The target is a ParA family protein from Picosynechococcus sp., with this sequence: KGGVGKSTTVANLGAALATQKRKVLVIDLDAKRTLSFSLATEGKQPTVIDWLDGSDQTLETSLHNLQAIAGSFEILNYPMTEVLMAKSLKGLMGYDVILFDCP

The starting binder is a nanobody, numbered sequentially along its chain: QVQLVESGGGLVQPGGSLRLSCAASGFTLSSKSVAWFRQAPGKEREGVSWLLPPIGLMTYVDSVKDRFTISRHNANNTVYLQMNMLKPEDTAIYYCAATDGNYITTKEELYDYWGQGTQVTVSS

Predicted complex (target, then binder):
């Protein structure tokens, strides 16, 4: 419930920014994948795990200028220290705003 | 009442180091997304480094990666930018900015709190 409210807010902010012609990436870091259900990206690839492993691919959503990286339950087992070391640059390329749905 | 204050700027030779501080008063910085921006003479202000607190993500523009390190020290409500191997092109006024949002952005209007800036000059 709380995660649903948070994820709905992230989805709504992402959509609002995208309709203002900003290029937006939303990244679902929550093992419950509530953001991914909200954006209809649940079950699709690339997931956040693929992204952490080096993938540059993103998912289109139904909204112009809004792209996504889908959540994964496997994030619970991923060593987050590697996330901190690996992703310092690629998250900024090509997007005006990168939103994170965190636990 | 509510303020961010940068300090630690100054004049330094190429190859030198400085540590900038961004101290918050009137509010807690530990839960906020923080960014450092800089504005070189005659240029637009640009983002340099970002800290996203929920997962501890720290990221940088390519031109400063491996030379600059952002960090947060919650006990003194301060974020730091350690700047090593400074170059003349790093000369700028450095600003810290903060927001409650869980996002990284180059868009200044999406940050709610701003400091006054601290001058960094890299010159022989």
């Amino acid at each position: 419930k709380g995660g649903v409210g948070k994820s709905t807010t992230v989805a709504n902010l992402g959509a609002a920014l995208a309709t203002q012609k900003r290029k937006v990436l939303v990244i679902d870091l929550d093992a419950k994948r509530t953001l991914s259900f909200s954006l209809a990206t649940e079950g699709k690839q690339p997931t956040v795990i693929d992204w952490l492993d080096g993938s540059d691919q993103t998912l289109e959503t139904s909204l112009h200028n809004l792209q996504a990286i889908a959540g994964s339950f496997e994030i619970l087992n991923y060593p987050m220290t590697e996330v901190l070391m690996a992703k310092s640059l690629k998250g900024l390329m090509g997007y005006d705003v990168i939103l994170f749905d965190c636990p | 009442q509510v303020q961010l204050v940068e300090s630690g700027g100054g004049l330094v030779q190429p190859g030198g180091s400085l540590r900038l501080s961004c101290a918050a008063s009137g509010f807690t910085l530990s839960s906020k997304s923080v960014a450092w921006f800089r504005q070189a003479p005659g240029k637009e202000r640009e983002g340099v480094s970002w800290l996203l607190p929920p997962i501890g993500l720290m990221t940088y523009v390519d031109s400063v990666k491996d030379r600059f390190t952002i960090s947060r020290h919650n006990a003194n409500n301060t974020v730091y930018l350690q700047m090593n191997m400074l170059k003349p092109e790093d000369t700028a006024i450095y600003y810290c900015a903060a927001t409650d949002g869980n996002y990284i952005t180059t868009k200044e209007e999406l940050y709610d709190y701003w400091g006054q800036g601290t001058q960094v000059t890299v010159s022989s």

Every structure and outcome here is a computer model's prediction, and none is measured.

Our first trial makes three substitutions in the binder, L57I and M58L in CDR2 and E109D in CDR3, and the design ranks higher. Residue 57 moves from target F100 to L84, residue 58 goes from grazing target L84 to resting on M85, and residue 109 keeps its salt bridge with target R22. Binder P54 and I55 lose their contacts with target C102 and L29. We cannot credit any one substitution, and all three enter the parent sequence, the best design so far, on which each trial builds.

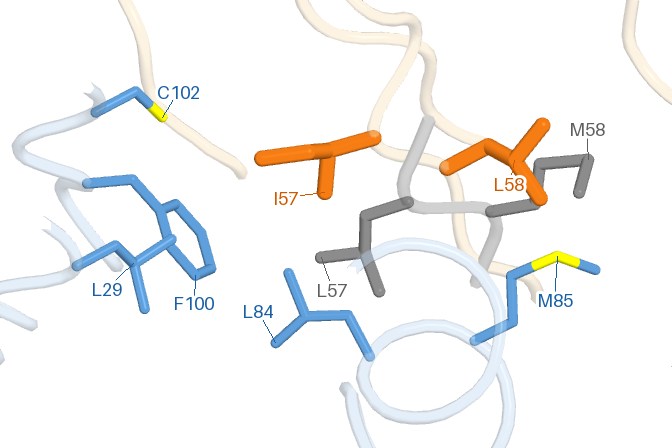
L57I and M58L near target L84, M85 and F100, with old side chains gray, new ones orange and target residues blue. These views use one predicted model apiece and draw its polar contacts as dashes; some don't hold up in repeat predictions, and the text doesn't count them.

Next comes T59I in CDR2, which scores far below the parent sequence. The threonine lies against target L89, whereas with isoleucine the model cannot place the binder reliably. Either the added bulk or the lost hydroxyl could be responsible.

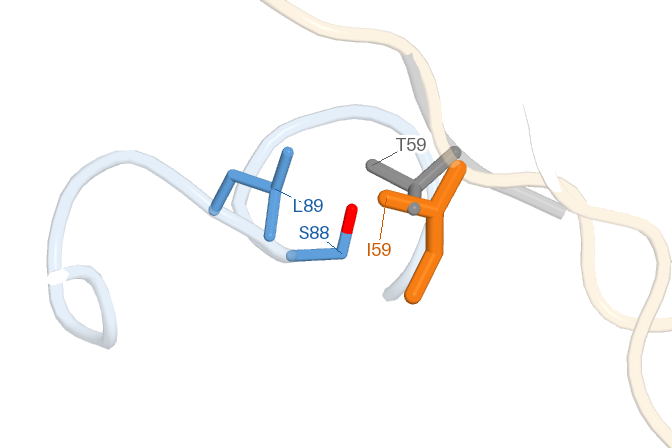
T59I laid onto the parent's pose, beside target S88 and L89.

With L58F, also in CDR2, the ranking is about unchanged. Leucine touches target M85, while phenylalanine reaches the neighboring helix residues E82 and A86. This surface seems to accept either hydrophobic side chain, and the parent sequence keeps leucine.

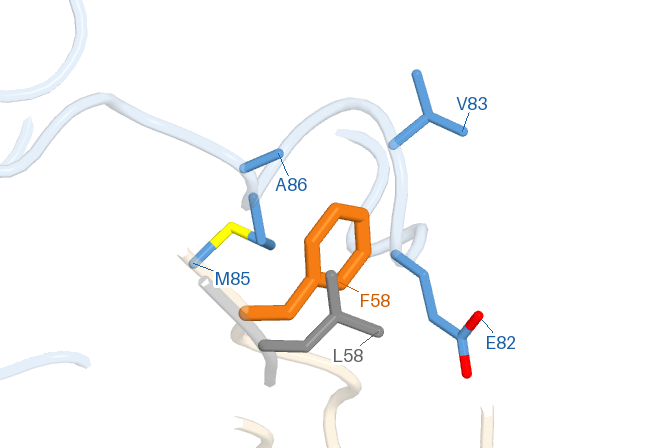
L58F with target E82, M85 and A86.

The CDR2 substitution W50L ranks lower. Neither side chain holds a steady contact with the target, but the surroundings shift: binder I57 trades target L84 for M85 and L89, binder T59 leaves target L89, and binder D62 leaves target K90. Binder K65 also comes close to that like-charged lysine. The tryptophan may therefore act indirectly, by supporting the shape of CDR2.

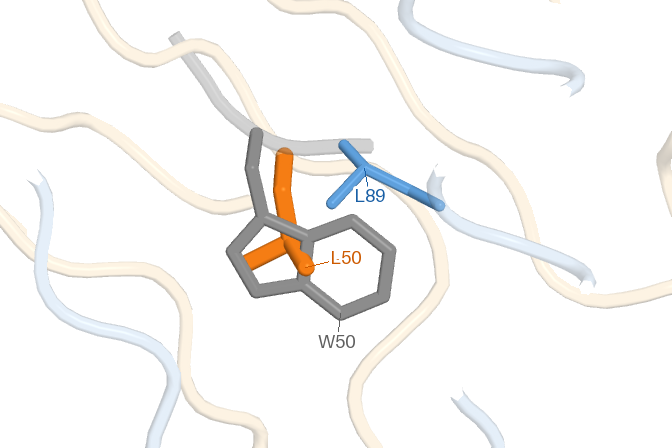
W50L and target L89.

In CDR3, Y103S makes the design far less likely to bind, by the model. Tyrosine covers a hydrophobic patch formed by target L13, V97 and L99, and the serine variant has no dependable predicted pose. Serine is probably too small and polar for that patch.

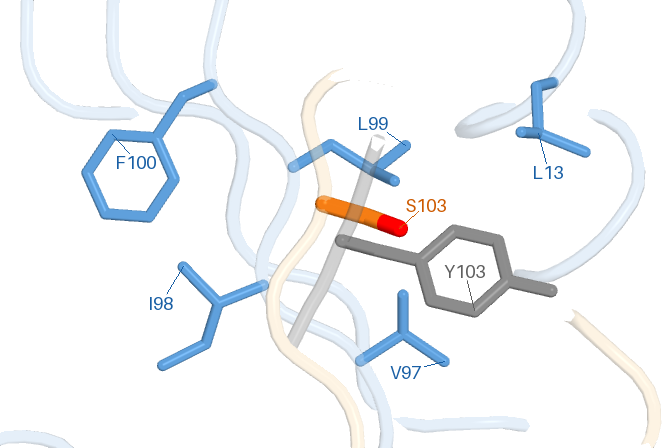
Y103S with target L13, V97 and L99.

Combining I57L in CDR2 with N102D and I104A in CDR3 ranks far worse. In the parent sequence, binder I57 touches target L84, while binder N102 and I104 form backbone hydrogen bonds with target F100 and I98, pairing with a strand. The I104 side chain also leans on target F100. The variant cannot be placed with confidence; trimming that side chain is a plausible cause, but this trial does not isolate it.

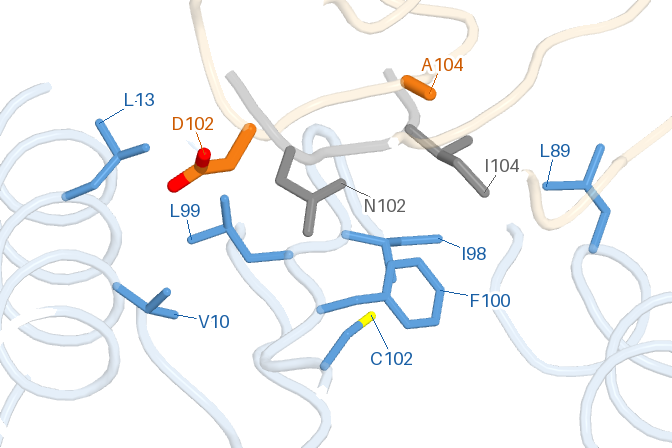
N102D and I104A overlaid on the parent's pose, along target I98, L99 and F100.

On its own, I104L scores below the parent sequence. Leucine keeps both the backbone bond to target I98 and the contact with target F100. Elsewhere, binder L110 loses target L17, binder D62 loses target K90, and binder I57 slides from target L84 to M85. Isoleucine's branching close to the backbone suits strands, and may help seat the loop.

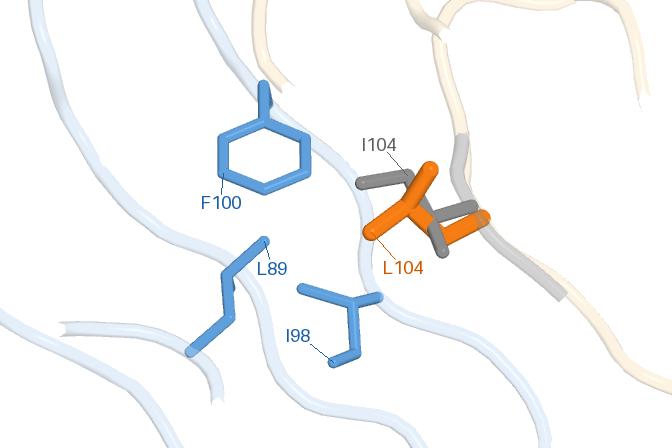
I104L among target L89, I98 and F100.

A trial of I57M in CDR2 with Y103S and D109I in CDR3 ranks much lower. The original residues meet target L84, the patch around target V97, and target R22, respectively; the variant yields no trustworthy complex. Y103S alone already causes a large drop, so we learn little about methionine or about removing the salt bridge.

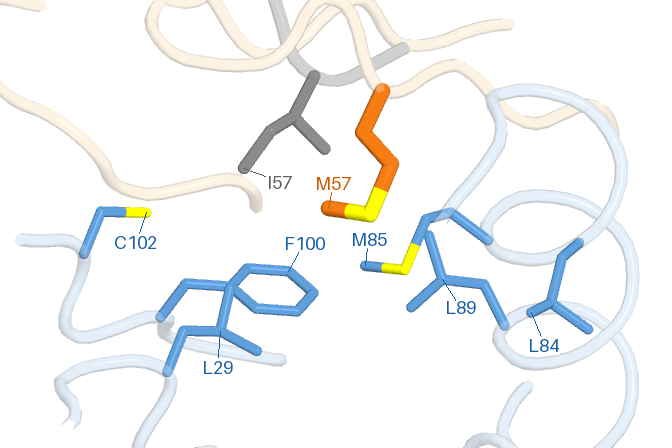
I57M with target L29, L84, M85 and F100.

Now take L52Q and L58M in CDR2 with D109S in CDR3: together they score far below the parent sequence. Binder L52 and L58 ordinarily touch target F100 and M85, and binder D109 pairs with target R22. The new binding geometry is uncertain. A polar group beside the aromatic ring could be costly, as could the missing charge, but we cannot separate the effects.

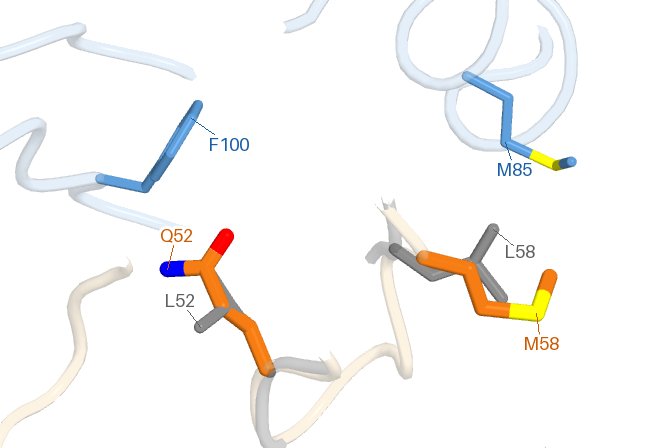
L52Q and L58M superimposed on the parent's pose, near target M85 and F100.

L58P leaves the design less likely to bind, by the model. Leucine rests on target M85, and with proline no convincing pose emerges. Since this CDR2 position accommodates methionine and phenylalanine, the trouble may be proline's constrained backbone and missing amide hydrogen.

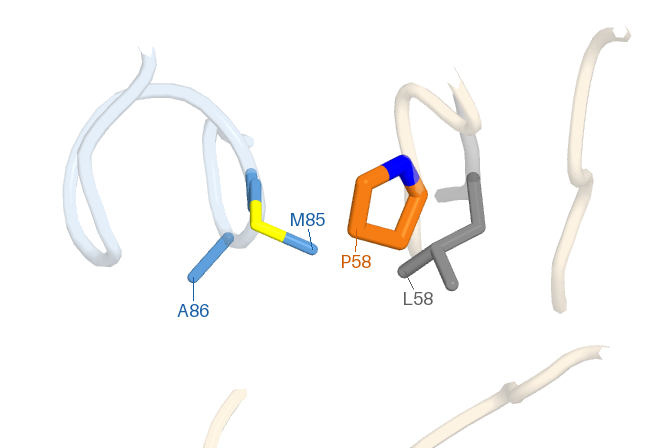
L58P beside target M85 and A86.

Back in CDR3, Y103F ranks about level with the parent sequence. Phenylalanine keeps target V97 and L99 but gives up L13, while binder P54 gains target C102 and binder D62 loses target K90. The hydroxyl appears dispensable, though the substitution is not carried forward.

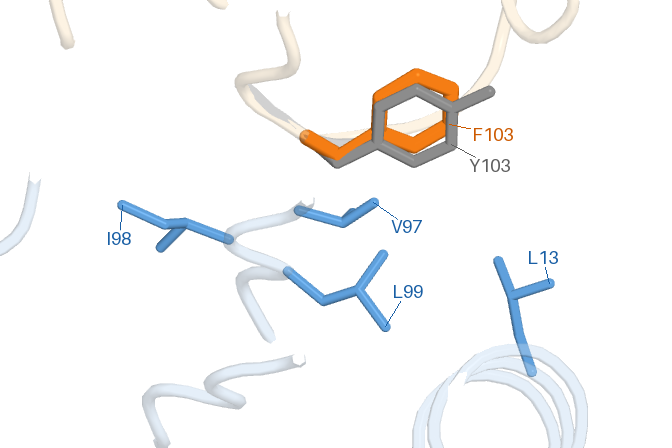
Y103F with target L13, V97 and L99.

I55S in CDR2 also makes little difference to the ranking. Isoleucine only brushes target T81, and serine only brushes target C102, although binder I57 loses target L84. Position 55 seems peripheral enough to take a small polar residue. The parent sequence stays as it is.

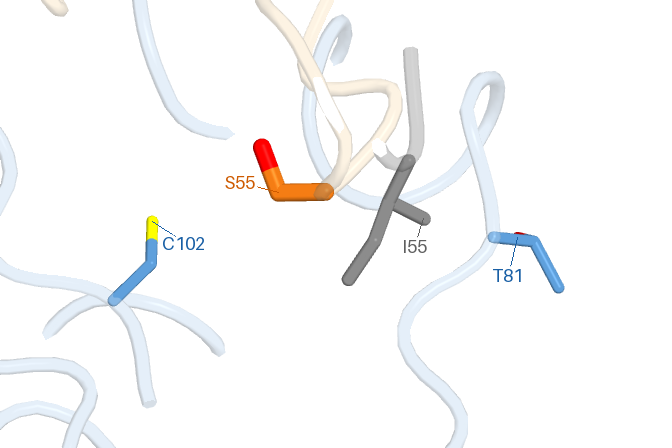
I55S near target T81 and C102.

The CDR3 substitution Y103M scores above the parent sequence. Methionine retains target V97 and L99 without tyrosine's contact to L13; binder I55 gains target L84, and binder D62 stops pressing against target K90. Phenylalanine touches the same two strand residues with no gain, so those contacts do not explain the improvement. Perhaps a flexible hydrophobic chain fits them more comfortably. M103 joins the parent sequence.

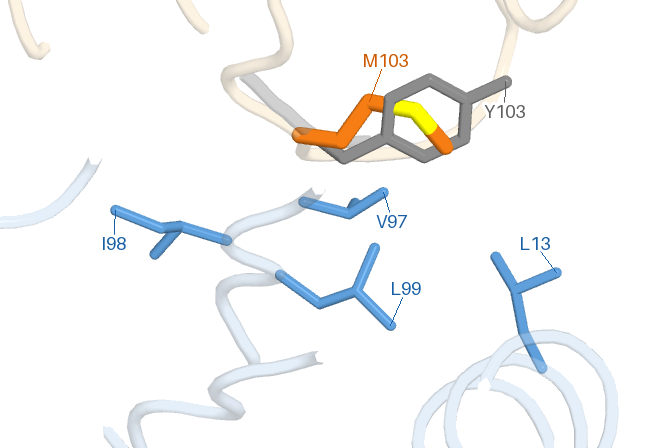
Y103M with target L13, V97 and L99.

L58I in CDR2, together with N102E and I104A in CDR3, ranks far worse. In the current parent, binder L58 just grazes target L84, while binder N102 and I104 pair with the target strand and touch its F100, with I104 also reaching target L92. The model finds no reliable arrangement for the variant. Lost packing at 104 or a new charge at 102 might matter, but neither is tested alone.

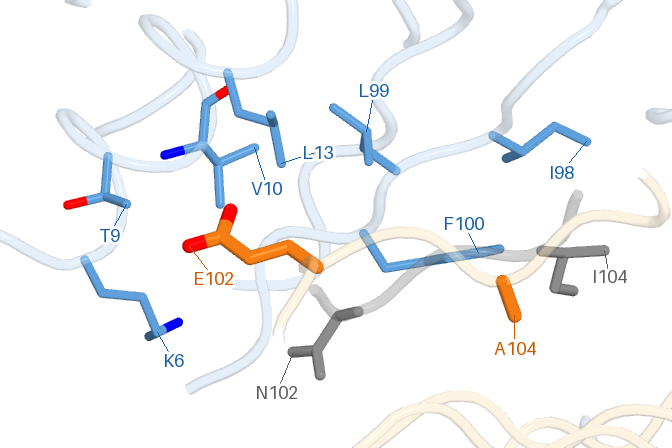
N102E and I104A laid onto the parent's pose, near target L13, I98 and F100.

With T106K in CDR3, the design is far more likely to bind, by the model. Threonine hardly reaches target L92 and D96, whereas lysine lies against target M93 and hydrogen bonds to its backbone. Binder W50 now meets target M93 too, and binder I57 gains target L29 and M85, while binder I55 loses target L84. Lysine's length probably lets it offer both a hydrocarbon stem for packing and an amine for a carbonyl near the helix end. K106 is carried forward.

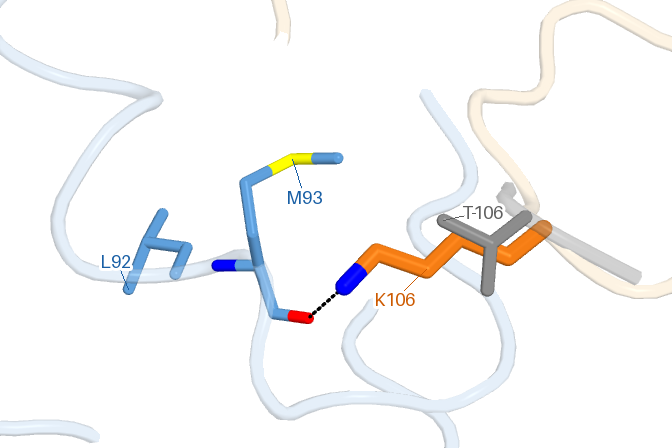
T106K beside target L92 and M93.

The combination of I57L in CDR2 with M103Y and I104A in CDR3 ranks much lower than this parent sequence. Binder I57 starts out against target L29, M85 and F100, binder M103 against target V97 and L99, and binder I104 against target L89, M93 and F100. The variant's placement is unresolved. Every trial containing I104A falls sharply, which is suggestive, but it always comes with other substitutions.

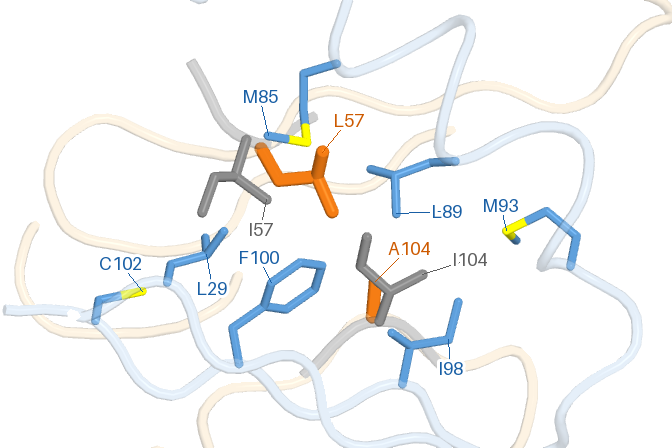
I57L and I104A overlaid on the parent's pose, among target L29, M85, L89, M93 and F100.

T59V in CDR2 scores far below the parent sequence. Threonine touches target A86, L89 and M93, and valine keeps only L89. Binder W50 loses target M93, binder I104 loses target L89, and the salt bridge from binder D62 to target K90 breaks. Valine is nearly threonine's size, so this result and T59I together point to the hydroxyl, although no hydrogen bond from it to the target is seen.

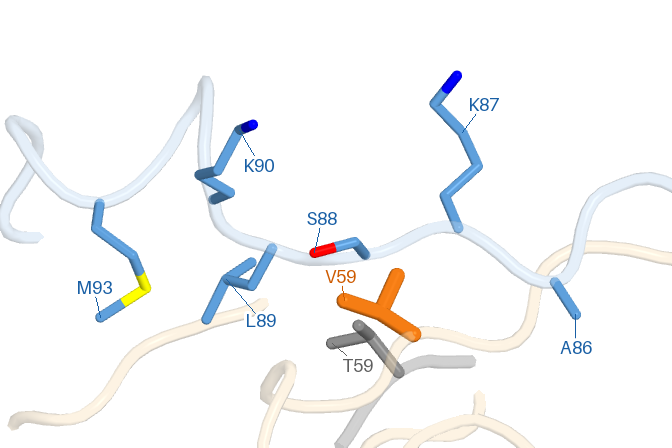
T59V with target A86, L89, K90 and M93.

The best design overall carries L57I, M58L, Y103M, T106K and E109D, and ranks far above the start, with a confidently predicted interface.

Its sequence is: QVQLVESGGGLVQPGGSLRLSCAASGFTLSSKSVAWFRQAPGKEREGVSWLLPPIGILTYVDSVKDRFTISRHNANNTVYLQMNMLKPEDTAIYYCAATDGNMITKKEDLYDYWGQGTQVTVSS

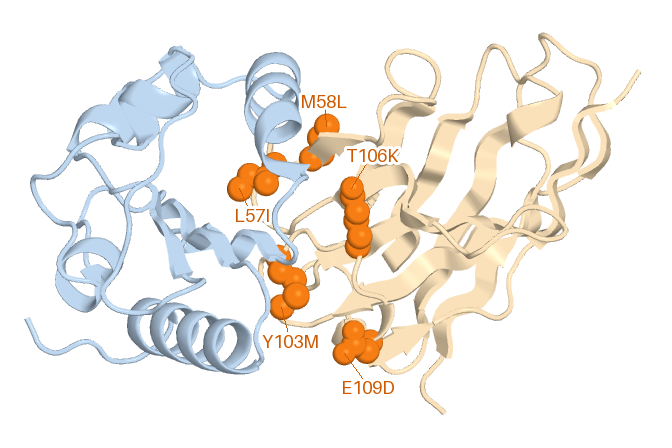
The whole final complex, with the target pale blue, the binder pale orange and side chains that differ from the start as orange spheres.

So what does this target want from a binder? The predictions favor a CDR3 that pairs with the target strand at I98 and F100, through the backbone of binder residues 104 and 102. They prefer isoleucine at 104 and a sizable hydrophobic residue at 103, where methionine is the best of those tried. Lysine at 106 gives a large gain and reaches target M93. Around this core, binder K107 and D109 offer complementary charges to target D96 and R22, as framework D62 does to target K90.

In CDR2, the predictions favor keeping W50 and T59, which face the target helix, with hydrophobic L52 and I57 against target F100. Binder positions 55 and 58 appear more forgiving. The model argues against proline at 58, serine at 103, leucine at 50 or 104, valine or isoleucine at 59 and, less certainly, alanine at 104. Even substitutions that look conservative can weaken predicted binding here.